# Antibody variants against a Burkholderiaceae lysozyme

The target is a lysozyme from Burkholderiaceae, possibly a single domain of the full protein. The site considered here combines its N-terminal segment with a largely helical surface further along the chain.

Target sequence: MHLSWWRQLDEVRQRVIANMCFNMGIDKLLGFAHMLAALKLHNFAVAAAEMKNSKWFGQVGDRAVRLCSAMSTGVMPVAAGVA

The binder is an antibody Fv, and its starting form cannot be placed on the target with confidence.

Starting design: VH: QVQLVQSGAEVKKPGSSVKVSCKASGYTFTYDNIHWVRQAPGQGLEWIGYIFLRRGDTEYNQKFKDKATITADESTNTAYMELSSLRSEDTAVYYCARESPDFAYWGQGTLVTVSS VL: DIQMTQSPSTLSASVGDRVTITCSASSSVFYVHWYQQKPGKAPKLLIYTTDRLQSGVPARFSGSGSGTEFTLTISSLQPDDFATYYCHQDLYDPSTFGQGTKVEVK

Here is the predicted structure of the unmutated complex.
Amino acid sequence: MHLSWWRQLDEVRQRVIANMCFNMGIDKLLGFAHMLAALKLHNFAVAAAEMKNSKWFGQVGDRAVRLCSAMSTGVMPVAAGVA
Amino acid sequence: QVQLVQSGAEVKKPGSSVKVSCKASGYTFTYDNIHWVRQAPGQGLEWIGYIFLRRGDTEYNQKFKDKATITADESTNTAYMELSSLRSEDTAVYYCARESPDFAYWGQGTLVTVSS
Amino acid sequence: DIQMTQSPSTLSASVGDRVTITCSASSSVFYVHWYQQKPGKAPKLLIYTTDRLQSGVPARFSGSGSGTEFTLTISSLQPDDFATYYCHQDLYDPSTFGQGTKVEVK
């Protein structure tokens, strides 16, 4: 069982999702069903909007802002993207 | 208007092969994935695989890995699925479907009948 | 592979009935899609990503669920609703469908 659509994403969007999963765990990531469905379809603006419209977004501050920007643009923010 | 139009019904003998076409219109063909799904008579839906047209990558259900080959021709906006070494249990309606948005667009289906 | 199991397999109902179909996944999925299919026709998308209604689909259709348990509800069954219904997960390869639920006239 595997995620072929995951391998088809660019590295930036893969890192955004990996960071969210590390931050909240897979169980809470399940609550982002609409974001993940949009991501699978490469609707990155919609995926970013779903991230912004979540309790998680209000809880993690600047990290959430940077991750939403990376989701929508495909570019890691200067400070965060260097890692 | 998005439309997927499939090739006509086929009657084939065991051991032969068939190539089903799925011509897309109404959108930019390479911006989306085309999936293939089959339905044997009186049975449910079974996913075969897809082609990721932005890069030409394919993925298959392991069950169909040695049976089906999915290709596409960008110049004609057409996806293809070839079934090899046909057996009677390959008799089914074969559908193509566009992944975006959320499998809302399906071809009309192509009946492939395998009989001696 | 994720097995999608629908319940019931067949449902007899009358016009006006509230109909509920369940879809159980063998391991957690993030969302499912629901389709309606009539004989000789391709599947028609009704509900995508668990709970979002596809354009042109009547409001009597709704979906809910998360993790391993998902439902499709028809609030007041209409004559046009006698058909077979499928749930579908497309997150994990291979993409898998439920075995179908036939809703037929009582």
């Amino acid at each position: 069982m595997h995620l072929s659509w995951w391998r088809q994403l660019d590295e930036v969007r893969q890192r955004v999702i990996a960071n969210m999963c590390f931050n909240m765990g897979i169980d809470k990531l399940l609550g982002f069903a609409h974001m993940l469905a949009a991501l699978k379809l490469h609707n990155f603006a919609v995926a970013a909007a779903e991230m912004k419209n979540s309790k998680w977004f209000g809880q993690v501050g600047d990290r959430a802002v940077r991750l939403c920007s990376a989701m929508s643009t495909g570019v890691m923010p200067v400070a965060a993207g260097v890692a | 208007q998005v439309q997927l139009v499939q090739s006509g019904a086929e009657v084939k003998k065991p051991g032969s092969s068939v190539k089903v076409s799925c011509k897309a219109s109404g959108y930019t063909f390479t911006y989306d994935n085309i999936h293939w799904v089959r339905q044997a008579p009186g049975q449910g839906l079974e996913w075969i695989g897809y082609i990721f047209l932005r890069r030409g990558d394919t993925e298959y259900n392991q069950k169909f890995k040695d049976k089906a080959t999915i290709t596409a021709d960008e110049s004609t906006n057409t996806a293809y699925m070839e079934l090899s070494s046909l057996r009677s249990e390959d008799t089914a309606v074969y559908y193509c479907a566009r992944e975006s948005p959320d499998f809302a667009y399906w071809g009309q289906g192509t009946l492939v009948t395998v009989s001696s | 592979d994720i097995q999608m199991t629908q319940s019931p397999s067949t449902l007899s109902a009358s016009v006006g009935d509230r109909v509920t179909i369940t879809c159980s996944a063998s391991s957690s999925v993030f969302y499912v899609h629901w389709y309606q299919q009539k004989p000789g026709k391709a599947p028609k998308l009704l509900i995508y990503t668990t709970d979002r209604l596809q354009s042109g689909v009547p409001a009597r259709f709704s979906g809910s669920g998360s993790g391993t348990e998902f439902t499709l509800t028809i609030s007041s069954l209409q004559p046009d609703d006698f058909a077979t219904y499928y749930c579908h997960q497309d997150l994990y390869d291979p993409s898998t469908f439920g075995q179908g639920t036939k809703v037929e006239v009582k």

Residues are numbered sequentially along each chain, not by an antibody convention. Every structure and every effect on binding described here comes from computation, not experiment. Each variant is built on the best design so far and compared with it.

## 1. Heavy R54K and light T49S

Consider heavy R54K with light T49S, which is predicted to worsen binding. The first mutation keeps a positive charge in CDR-H2, and the second keeps a hydroxyl in CDR-L2. Neither design has a reliable binding geometry, so contacts cannot explain the difference. The starting design is retained.

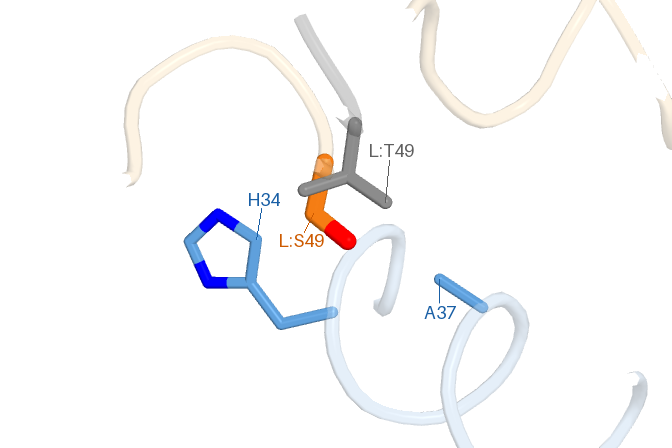
Light T49S beside target H34 and A37, with the old side chain in gray, the new one in orange and target residues in blue. Dashes in these pictures mark polar contacts in a single prediction; the text counts only contacts that most of the models share.

## 2. Light L91F

The predicted binding verdict for light L91F: improved. The antibody now takes a defined position, in which this CDR-L3 phenylalanine lies against target L3, W5 and L36 and its backbone hydrogen-bonds to W5. A broad aromatic ring probably fills this hydrophobic patch better than leucine does. The mutation is carried forward.

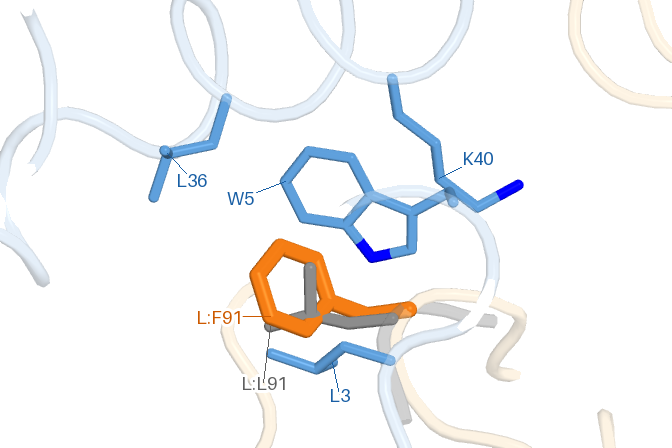
Light L91F with target L3, W5, L36 and K40.

## 3. Heavy S100T and light Y31F

Heavy S100T with light Y31F: little change in predicted binding. Heavy position 100, in CDR-H3, only grazes target L41 with either side chain. In CDR-L1, light F31 keeps the tyrosine's contacts with target A33 and A37 and adds L36, while light T49 comes against target H34. The tyrosine hydroxyl appears dispensable on this nonpolar surface. Neither mutation is kept.

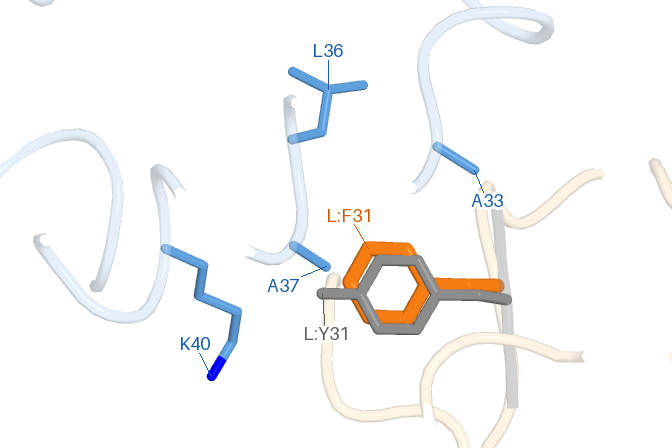
Light Y31F with target A33, L36, A37 and K40.

## 4. Heavy E99D and light Y92S

Consider heavy E99D with light Y92S, which is expected to weaken binding. The shorter acid in CDR-H3 preserves both the salt bridge to target K40 and the contact with L41. In CDR-L3, light Y92 rests on target M1 and L3, whereas serine only skims the N-terminus.

Other light residues shift: I2 and D93 lose packing against target M1 and S4, while F30, T49 and F91 gain it against W5, H34 and M1, respectively. The missing ring is the likelier cause, although it is not tested alone. The variant is dropped.

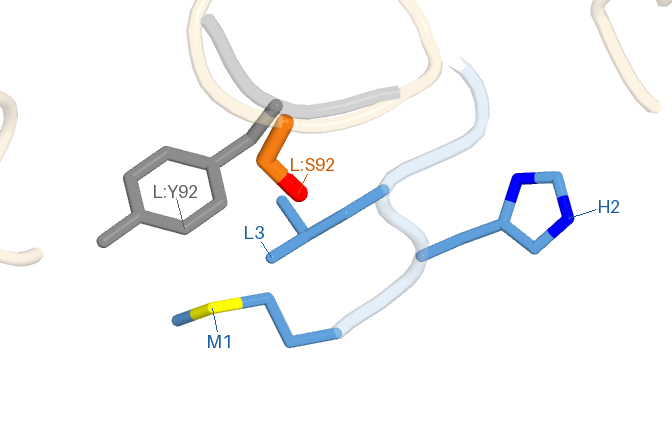
Light Y92S with target M1, H2 and L3.

## 5. Light Y31W/F91Y

The computed binding verdict for light Y31W/F91Y: about steady. The larger light W31 reaches target L36 and K40 as well as A33 and A37. Light Y91 keeps its interactions with target L3 and W5 but loses L36. Elsewhere, heavy R55 meets target Q8 and light T49 meets target H34. Gains and losses may cancel, or both mutations may be neutral. Neither is adopted.

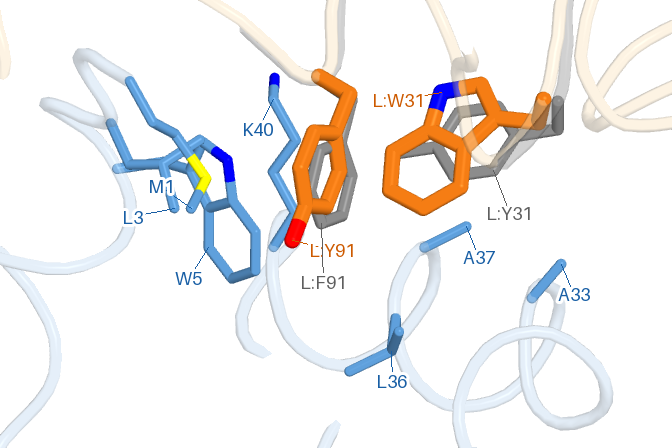
Light Y31W/F91Y with target M1, L3, W5, A33, L36, A37 and K40.

## 6. Heavy F52L and light R52K

Heavy F52L with light R52K: a far worse predicted binder, with no dependable placement on the target. Beforehand, heavy F52 in CDR-H2 lies against target Q8 and H42. Light R52 in CDR-L2 rests on target H34, hydrogen-bonds to it and forms a salt bridge with E50. Leucine lacks the flat ring and lysine the flat guanidinium group, so either loss of shape could be responsible. Both mutations are rejected.

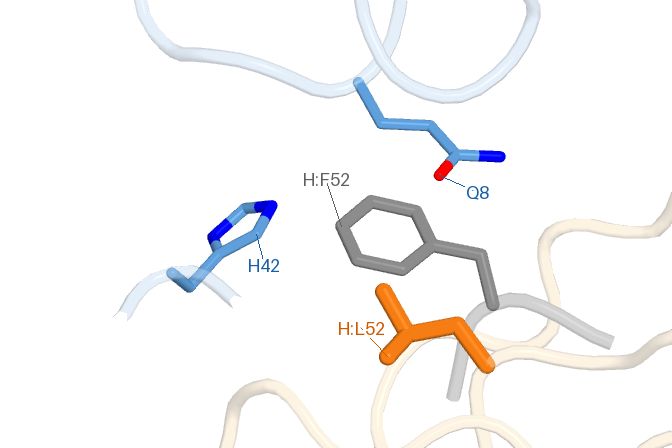
Heavy F52L, overlaid on the earlier design's pose, with target Q8 and H42.

## 7. Heavy Y50Q/E99R

Consider heavy Y50Q/E99R, which worsens modelled binding. In CDR-H2, heavy Y50 hydrogen-bonds to target S4 and Q8, but glutamine reaches only S4. Heavy R99 still touches target L41, yet it gives up the salt bridge and puts a positive charge near target K40. Both losses plausibly contribute, and the variant is set aside.

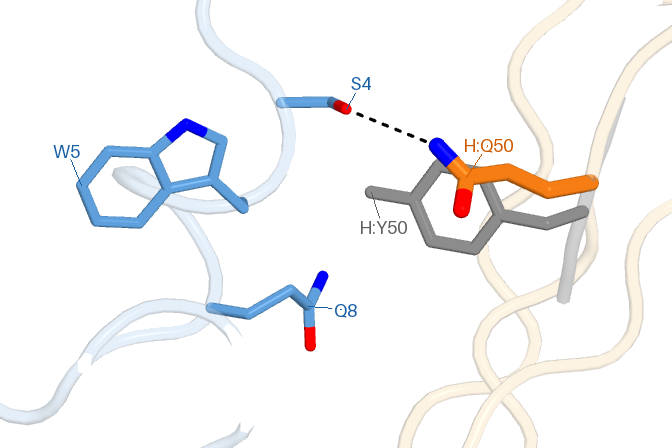
Heavy Y50Q with target S4, W5 and Q8.

## 8. Heavy F52Y and light D90F

The predicted binding verdict for heavy F52Y with light D90F: greatly worsened. The complex no longer has a well-defined arrangement. Light D90 in CDR-L3 engages target K40 through a salt bridge and a backbone hydrogen bond, and phenylalanine replaces its charge with nonpolar bulk. Heavy F52Y adds only a hydroxyl near target Q8 and H42, but this pair alone cannot apportion the loss. The variant is discarded.

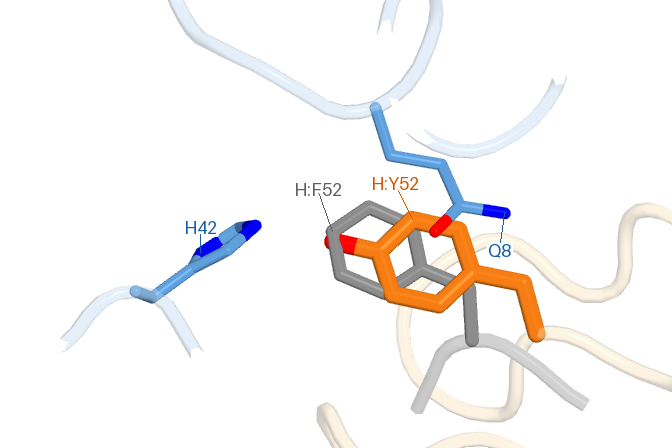
Heavy F52Y with target Q8 and H42.

## 9. Heavy F52Y/E59Y

Heavy F52Y/E59Y: a better predicted binder. Heavy Y52 stays against target Q8 but loses H42. Heavy Y59, also in CDR-H2, keeps the contact with target S4 and forfeits the salt bridge to R7. These contacts do not explain the gain. Because heavy F52Y is accommodated here, light D90F becomes the likelier source of the loss in variant 8. Both heavy mutations are carried forward.

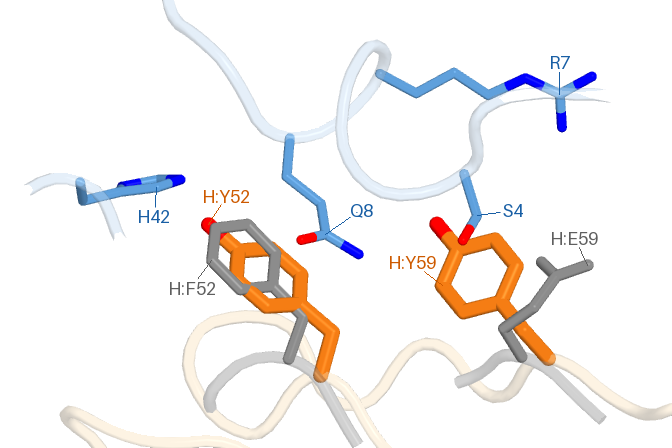
Heavy F52Y/E59Y with target S4, R7, Q8 and H42.

## 10. Heavy D102N and light F30V

Consider heavy D102N with light F30V, which is predicted to improve binding. Heavy position 102 in CDR-H3 loses its charge but remains in only marginal contact with target L41. In CDR-L1, light F30 touches target L29, L30 and L36, whereas valine sits against A33 and L36. Light F91 now reaches target L30, so the smaller neighbor may let that ring settle further into the hydrophobic patch. Neither mutation is tested alone, and both are kept.

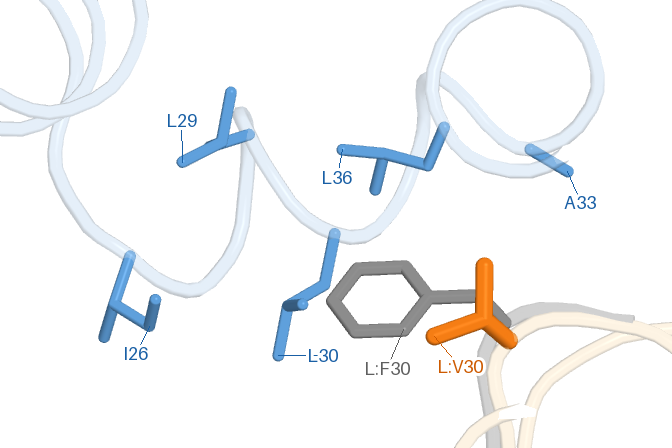
Light F30V with target I26, L29, L30, A33 and L36.

## 11. Light R52F/Y92T

The modelled binding verdict for light R52F/Y92T: worsened. Light F52 still rests on target H34 but can make neither the hydrogen bond to it nor the salt bridge to E50. Light T92 only brushes target M1, H2 and L3, much as serine does in variant 4. Either loss could outweigh the packing that light T49 gains against target H34. The best design so far stands.

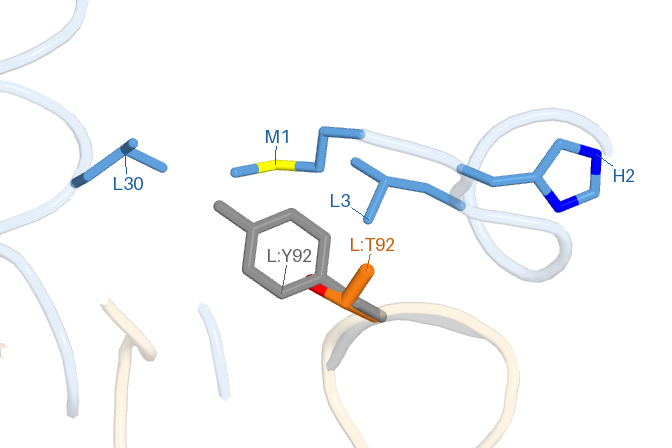
Light Y92T with target M1, H2, L3 and L30.

## 12. Heavy Y50L and light R52G

Heavy Y50L with light R52G: a worse binder by prediction. Leucine cannot supply the tyrosine's hydrogen bonds to target S4 and Q8, and glycine has no side chain to engage H34 or E50. Heavy N33 and R55 form new hydrogen bonds to target Q8 and the R7 backbone, respectively, and light T49 settles against target H34. These apparently fail to compensate, and neither mutation is retained.

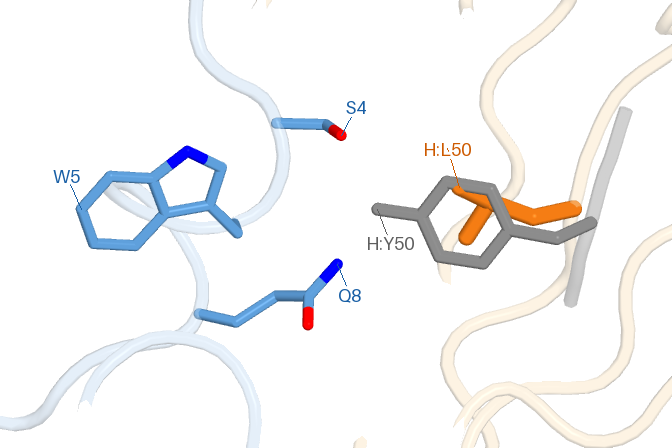
Heavy Y50L with target S4, W5 and Q8.

## 13. Light Y92W/D93Y

Consider light Y92W/D93Y, which is expected to weaken binding sharply. Light D93 in CDR-L3 pairs backbone to backbone with target H2 and hydrogen-bonds to both the backbone and side chain of S4. Tyrosine abandons this network, instead touching target S4, W5 and K40 and hydrogen-bonding to K40.

Light W92 keeps target L3 but trades M1 for L30, which light V30 also reaches. Heavy Y50 loses its hydrogen bond to target S4. A disrupted hold on the N-terminus probably explains the large drop, and the variant is rejected.

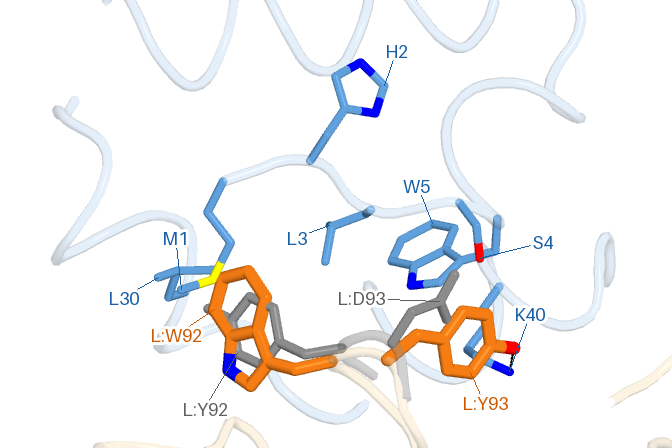
Light Y92W/D93Y with target M1, H2, L3, S4, W5, L30 and K40.

## 14. Heavy Y52R

The computed binding verdict for heavy Y52R: worsened. Both side chains lie against target Q8, so the contacts alone do not show why. A rigid aromatic ring may cover the glutamine better than a flexible, charged arginine does, which would fit the poor result of the leucine-containing variant 6. Tyrosine stays.

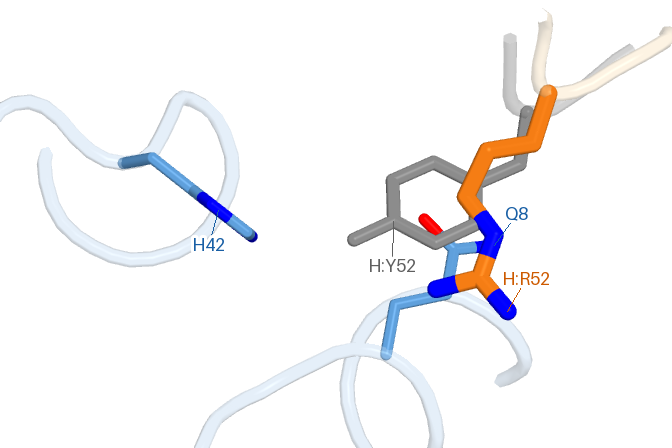
Heavy Y52R with target Q8 and H42.

## 15. Heavy Y59E

Heavy Y59E: essentially no change in predicted binding. The reversion keeps the contact with target S4 and restores the salt bridge to R7, while heavy R55 gains a hydrogen bond to that arginine's backbone. The near tie suggests that heavy F52Y drives the gain in variant 9, although the background now differs. Heavy Y59 is retained.

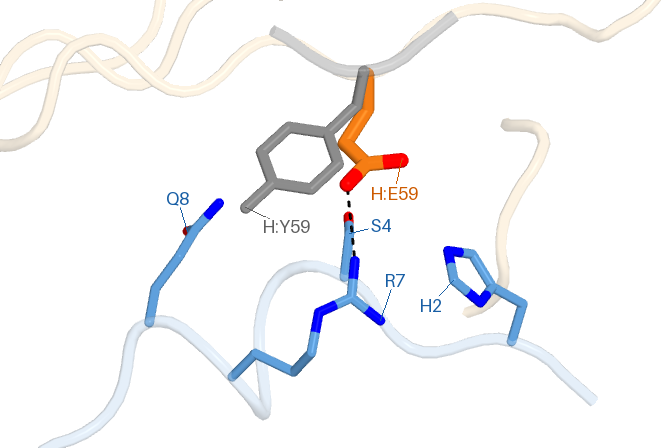
Heavy Y59E with target H2, S4, R7 and Q8.

## 16. Heavy Y52R and light F91S

Consider heavy Y52R with light F91S, which severely worsens predicted binding and leaves the antibody's position uncertain. Serine removes the ring that spans target L3, W5, L30 and L36. Heavy Y52R alone causes a smaller loss and preserves a defined complex, so the additional damage points to light F91S. Neither mutation is kept.

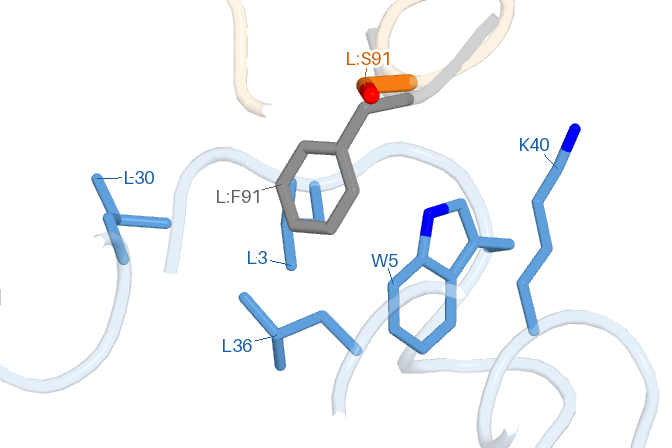
Light F91S with target L3, W5, L30, L36 and K40.

## 17. Light Y31T

The predicted binding verdict for light Y31T: worsened. Tyrosine rests on target A37, whereas the shorter threonine touches A33 instead. Phenylalanine and tryptophan both reach A37 in roughly neutral variants, which suggests that this helix face suits an aromatic side chain of sufficient length. The mutation is not adopted.

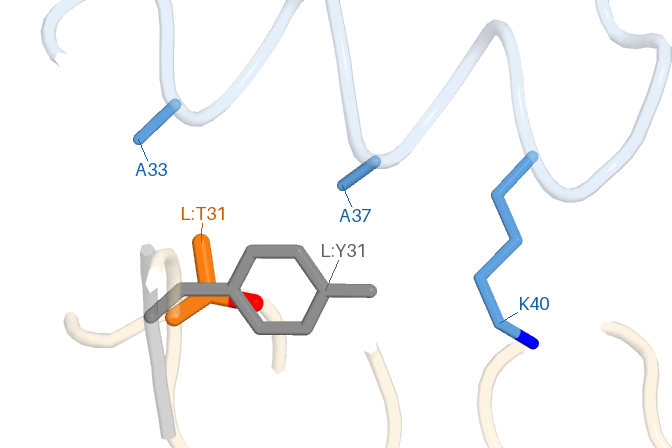
Light Y31T with target A33, A37 and K40.

## The final design

The best design overall is variant 10, which carries heavy F52Y/E59Y/D102N and light F30V/L91F. It is predicted to bind far better than the starting design, and its interface is modelled with confidence.

Final design: VH: QVQLVQSGAEVKKPGSSVKVSCKASGYTFTYDNIHWVRQAPGQGLEWIGYIYLRRGDTYYNQKFKDKATITADESTNTAYMELSSLRSEDTAVYYCARESPNFAYWGQGTLVTVSS VL: DIQMTQSPSTLSASVGDRVTITCSASSSVVYVHWYQQKPGKAPKLLIYTTDRLQSGVPARFSGSGSGTEFTLTISSLQPDDFATYYCHQDFYDPSTFGQGTKVEVK

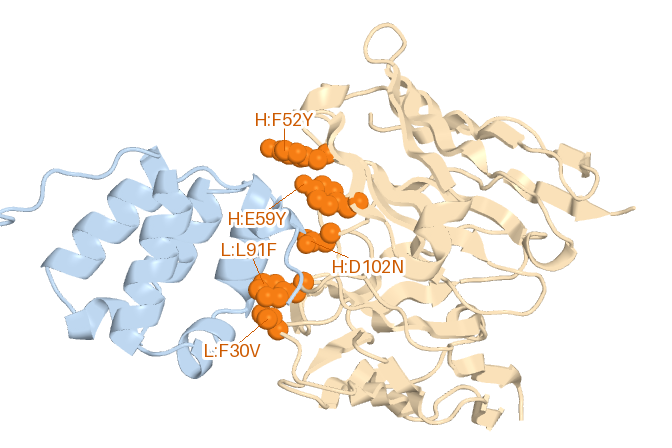
The final complex, with the target in pale blue, the binder in pale orange and the side chains that differ from the start as orange spheres.

## What the target wants from a binder

The predictions most clearly favor an aromatic anchor at light 91, with phenylalanine covering target L3, W5, L30 and L36. Around it, they favor tyrosine at light 92 against target M1 and L3, an aromatic ring at light 31 over target A37, and another, probably best as tyrosine, at heavy 52 against target Q8. Valine at light 30 and asparagine at heavy 102 are supported only as a pair, while heavy 59 accepts tyrosine or glutamate.

The polar preferences are less certain because they rest on paired mutations. The favored designs keep light D93 bonded to target H2 and S4, and heavy Y50 bonded to target S4 and Q8. They place two acids, light D90 and heavy E99, at target K40. Light R52 bridges target H34 and E50, with light T49 and D51 also hydrogen-bonding to that histidine.

The predictions argue against small polar residues in place of the rings at light 31, 91 and 92, nonaromatic residues at heavy 52, and removal of the acids facing target K40. They also disfavor bulk that displaces the hydrogen bonds to the target's N-terminal segment, even when it brings new contacts.